Engineer: The target is the RutC family protein BUsg_359 from Buchnera aphidicola: MNVIVNTENAPKPIGPYSQAIKNENFLIISGQIPIDVKSGKIPNNISEQTYIVLKNIKSIIIASKYTIQDIIKITVFTTNLEKIHIINEIYEKFFIDNKSSFPTRSCIEVQKLPKNVKIEMEAMAFKK

The starting antibody Fv, with heavy (HC) and light (LC) chains each numbered sequentially, is: VH: QITLKESGPTLVKPTQTLTLTCSFSGFSRRYRIGDVGWIRQPPGKALEWLALIFLDDEKYHTTSLKTRLTISKDTSKNQVVLTMTNMDPVDTATYYCARSLTWFTGFNDEDKIWGQGTTVTVSS VL: ELVLTQPPSVSAAPGQKVTISCSGSSSNFENYDVSWYQQLPGTAPKLLIYDDSERPSGIPDRFSGSKSGTSATLGITGLQTGDEADYYCGTWDTDDNEVVFGGGTELTVL

Analyst: All structures and outcomes here are model predictions, untested by experiment.

Engineer: What happens with HC R29H, HC G34L and LC N31G?

Analyst: Beforehand, only LC N31 has steady contacts, with target K38 and S39. The step ranks better and becomes the current lead. HC L34 now rests against target K93, HC H29 stays uninvolved, and LC G31 only grazes the target. Added hydrophobic packing from leucine may help, but no edit is isolated.

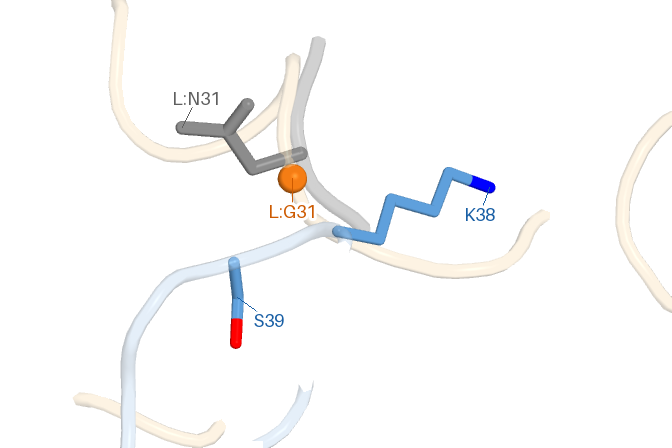
LC N31G near target K38 and S39, with the old side chain gray, the new one orange and target residues blue. Each close-up shows one of several predicted models, with close polar atoms joined by dashes; the discussion ignores those that don't recur across predictions.

Engineer: And LC G31S?

Analyst: The glycine skims target D36, K38 and S39. Serine is predicted to diminish binding and is dropped. It meets target S39, while HC L34 loses target K93 and HC W103 loses target Y51. A side chain here may shift the binder unfavorably.

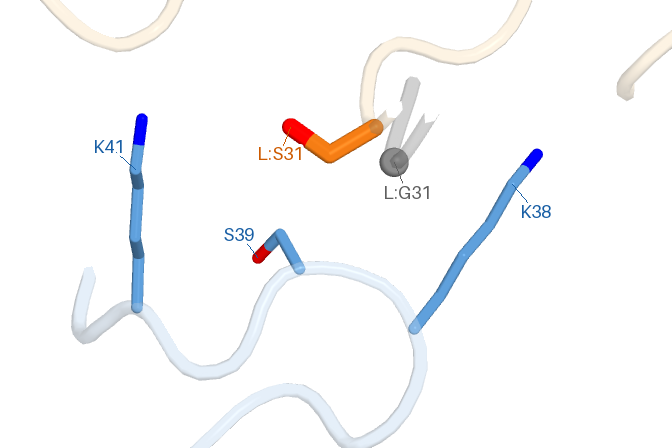
LC G31S beside target K38, S39 and K41.

Engineer: What about HC T102K and G106I with LC D52Y and D95Q?

Analyst: HC T102 brushes target E48, and the HC G106 backbone hydrogen-bonds to target Y51. LC D52 and D95 form salt bridges with target K38 and K41, respectively. The predicted effect is negative, so the current lead stays. HC K102 pairs with target E48 and HC I106 leans on target Y51, but both LC edits remove their salt bridges. That lost charge pairing may outweigh the gains.

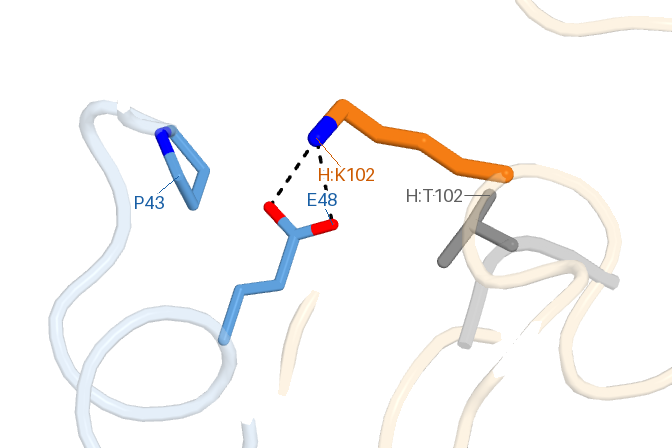
HC T102K with target P43 and E48.

Engineer: How do HC F54Y, E58N, F104I and F107M fare?

Analyst: HC F54 contacts target N45 and E48, HC E58 target N45, and HC F104 target Y51. HC F107 nestles among target Y51, I90, K93 and F94. This set ranks worse and is discarded. HC Y54 adds a hydrogen bond to target E48, and HC I104 extends to target S47 and E48, but HC M107 loses target I90 and F94. Methionine may fill that hydrophobic patch less well than a ring, though the other edits could contribute.

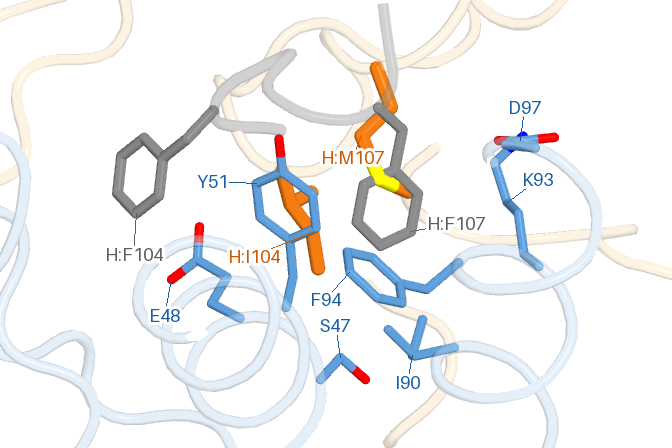
HC F107M and F104I among target E48, Y51, I90, K93 and F94.

Engineer: What does HC W103K do?

Analyst: The tryptophan lies against target Y51. Lysine ranks slightly better and joins the current lead. It forms a salt bridge with target D36, which HC F104 now touches too. Pairing with that acid seems worth a little more than the aromatic contact.

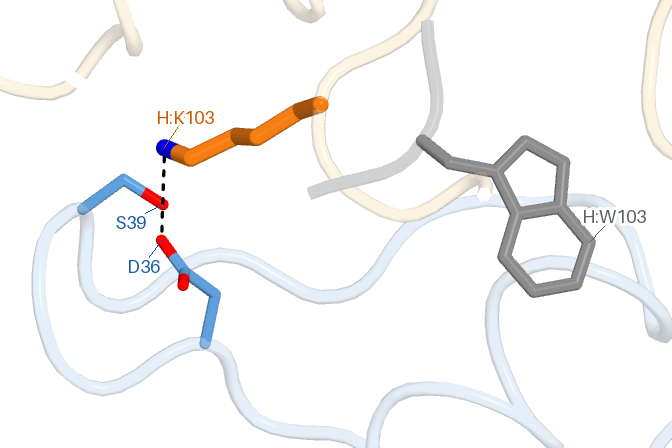
HC W103K near target D36 and S39, with the old binder overlaid on the new pose.

Engineer: And HC F104Y?

Analyst: The phenylalanine touches target D36, Y51 and I52. The ranking hardly moves, so the edit is not kept. Tyrosine hydrogen-bonds to target D36 and reaches target P43 and E48, but HC F54, L55 and D56 lose contacts, possibly offsetting that.

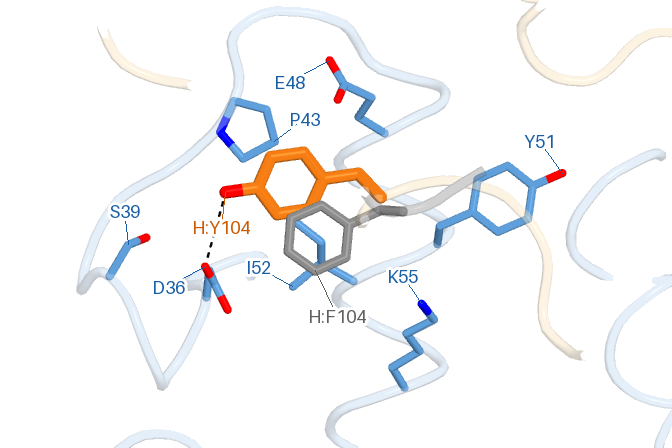
HC F104Y among target D36, P43, E48, Y51 and I52.

Engineer: What about HC R30N and F104M with LC D95E?

Analyst: HC R30 forms a salt bridge with target E92, as LC D95 does with target K41, and HC F104 sits as before. The predicted effect is neutral, and nothing carries forward. HC N30 loses its bridge, LC E95 keeps its own, and HC M104 contacts target S47, E48, Y51 and I90. Either acid appears able to pair with target K41.

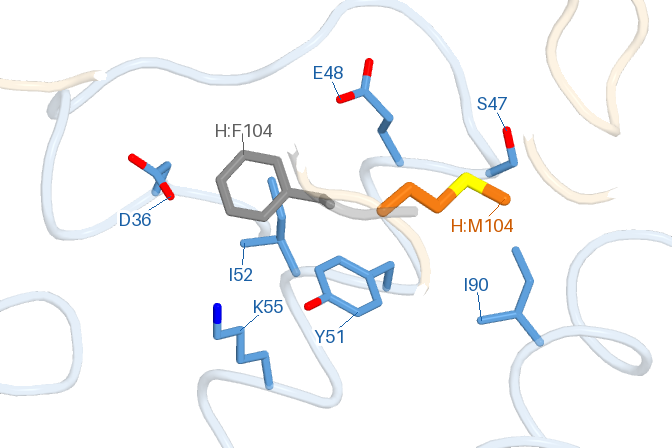
HC F104M with target S47, E48, Y51 and I90.

Engineer: Suppose HC F54Y, F104Y and T105S come together?

Analyst: HC F54 contacts target N45 and E48, HC F104 target D36, Y51 and I52, and HC T105 grazes target Y51. The step ranks about level, leaving the current lead in place. HC Y54 and Y104 hydrogen-bond to target E48 and D36, respectively, while HC Y31 and D56 lose some contacts. Gains and losses may cancel.

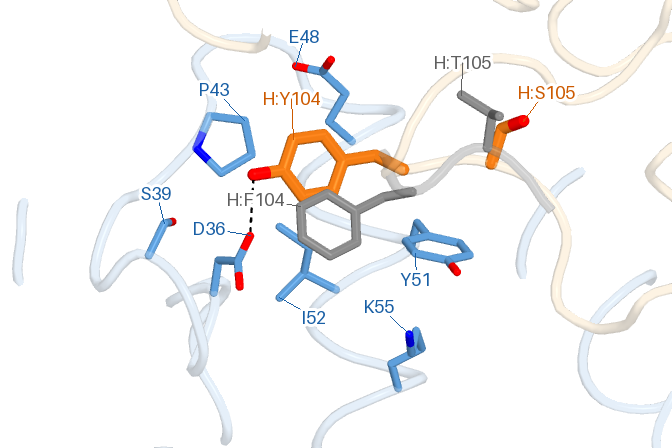
HC F104Y and T105S near target D36, E48, Y51 and I52.

Engineer: What comes of HC S100G with LC Y32L and D96S?

Analyst: Only LC Y32 engages steadily, through a backbone hydrogen bond to target K38. Predicted binding is essentially unchanged, and the edits are set aside. Leucine retains that bond and the other positions remain uninvolved, so these side chains probably matter little.

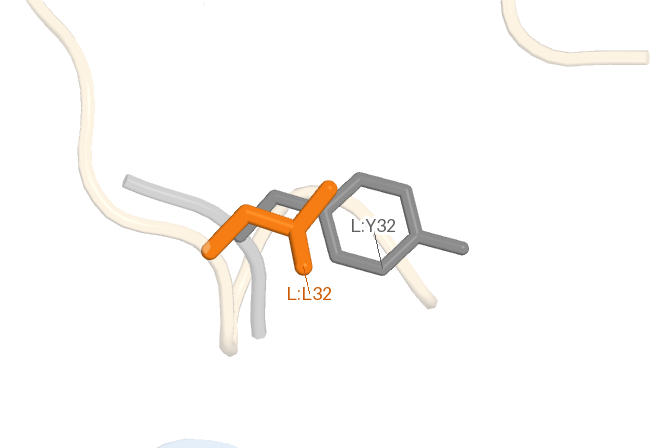
LC Y32L, with no target residue close enough to draw.

Engineer: And HC R32S, F54Y, T102Y and F104Y?

Analyst: HC R32 has no stable contact, HC T102 brushes target E48, and both phenylalanines sit as before. The combination is predicted to boost binding and becomes the current lead. Hydrogen bonds link HC S32 to target E89, HC Y54 to target S47, HC Y102 to target E48, and HC Y104 to target D36. LC D51 also gains a salt bridge with target K55.

HC F54Y and F104Y bring no gain in their earlier pairing, which points toward HC R32S, T102Y or the combination. Hydroxyl groups plausibly suit these target acids, with the tyrosine rings adding packing.

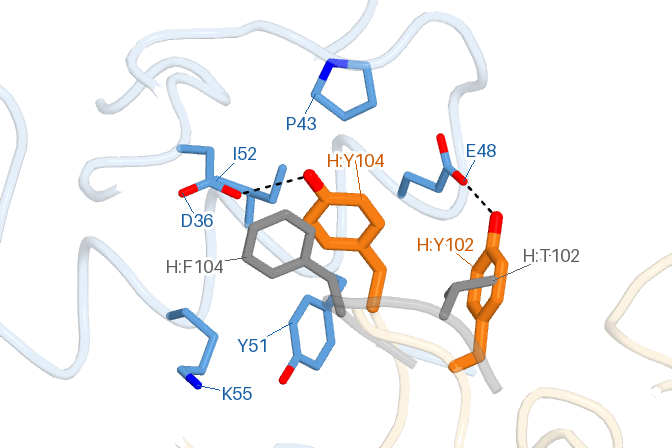
HC F104Y and T102Y among target D36, P43, E48, Y51 and I52.

Engineer: How does HC R30H compare?

Analyst: The arginine now only skims target E89 and E92. Histidine ranks slightly worse and is not adopted. It just reaches target E92. The contacts explain little, though losing positive charge near acids might cost something.

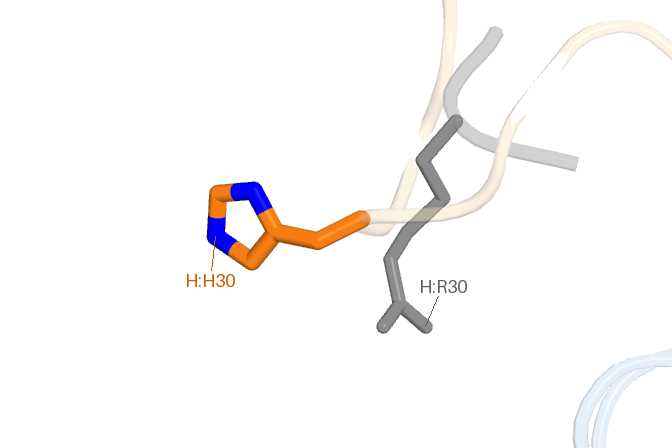
HC R30H, with the old binder overlaid on the new pose and no target residue close enough to draw.

Engineer: What about HC I33E, Y54F and T105L with LC G31N?

Analyst: HC I33 rests on target E89 and I90, and HC Y54 hydrogen-bonds to target S47. HC T105 grazes target Y51, and LC G31 target K38 and S39. This step ranks far worse and is rejected. The binder cannot be placed reliably, so its new contacts are unknown. Putting an acid beside target E89 and hydrophobic I90 is a plausible cause, but the edits cannot be separated.

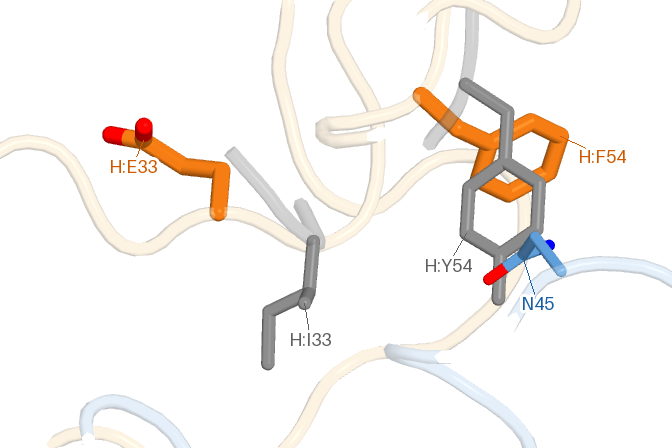
HC Y54F and I33E with target N45, the old binder overlaid on the new pose.

Engineer: And HC Y60R and G106A with LC W92Y?

Analyst: Only HC G106 has a steady contact, its backbone hydrogen bond to target Y51. The predicted effect is neutral, so the current lead stands. Alanine preserves the bond, HC R60 scarcely reaches target E48, and LC Y92 stays uninvolved, which probably explains the tie.

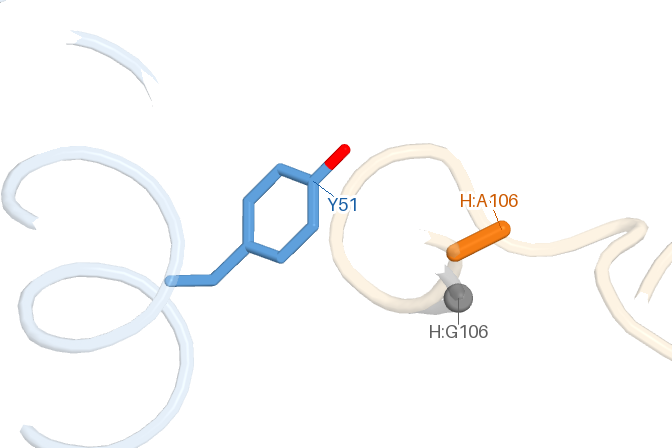
HC G106A beside target Y51.

Engineer: What does HC G106A do alone?

Analyst: Starting from the same glycine bond to target Y51, it ranks about the same and is not kept. The bond survives again, suggesting that a methyl group fits but adds little.

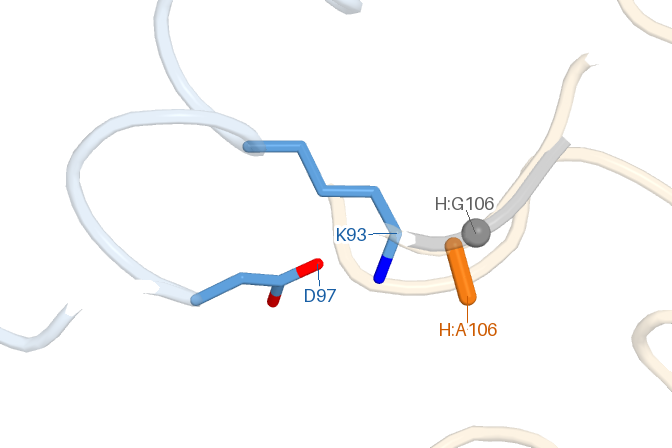
HC G106A with target K93 and D97.

Engineer: Which design is best overall?

Analyst: The current lead, carrying HC R29H, R32S, G34L, F54Y, T102Y, W103K and F104Y plus LC N31G. It ranks far better than the start, with moderate confidence in its predicted interface: VH: QITLKESGPTLVKPTQTLTLTCSFSGFSHRYSILDVGWIRQPPGKALEWLALIYLDDEKYHTTSLKTRLTISKDTSKNQVVLTMTNMDPVDTATYYCARSLYKYTGFNDEDKIWGQGTTVTVSS VL: ELVLTQPPSVSAAPGQKVTISCSGSSSNFEGYDVSWYQQLPGTAPKLLIYDDSERPSGIPDRFSGSKSGTSATLGITGLQTGDEADYYCGTWDTDDNEVVFGGGTELTVL

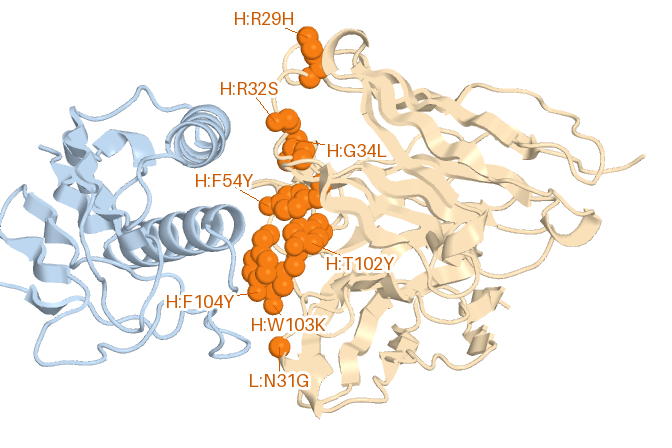
The final complex, with the target pale blue, the binder pale orange and side chains that differ from the start as orange spheres.

Engineer: What does this target want from a binder?

Analyst: The predictions favor a hydrophobic center surrounded by matched polar groups, though much of the evidence comes from grouped edits. Aromatic HC F107 covers target Y51, I90 and F94, while aliphatic HC I33 and L34 meet target I90 and K93. Hydroxyl-bearing HC S32, Y54, Y102 and Y104 hydrogen-bond to target E89, S47, E48 and D36, respectively. Positive HC K103 pairs with target D36, and acidic LC D33, D51, D52 and D95 face target K38, K41 and K55.

They also favor glycine over serine at LC position 31, a small residue at HC position 106 and, slightly, arginine over histidine at HC position 30. They argue against combinations that remove the LC salt bridges, replace the HC F107 ring or put an acid at HC position 33.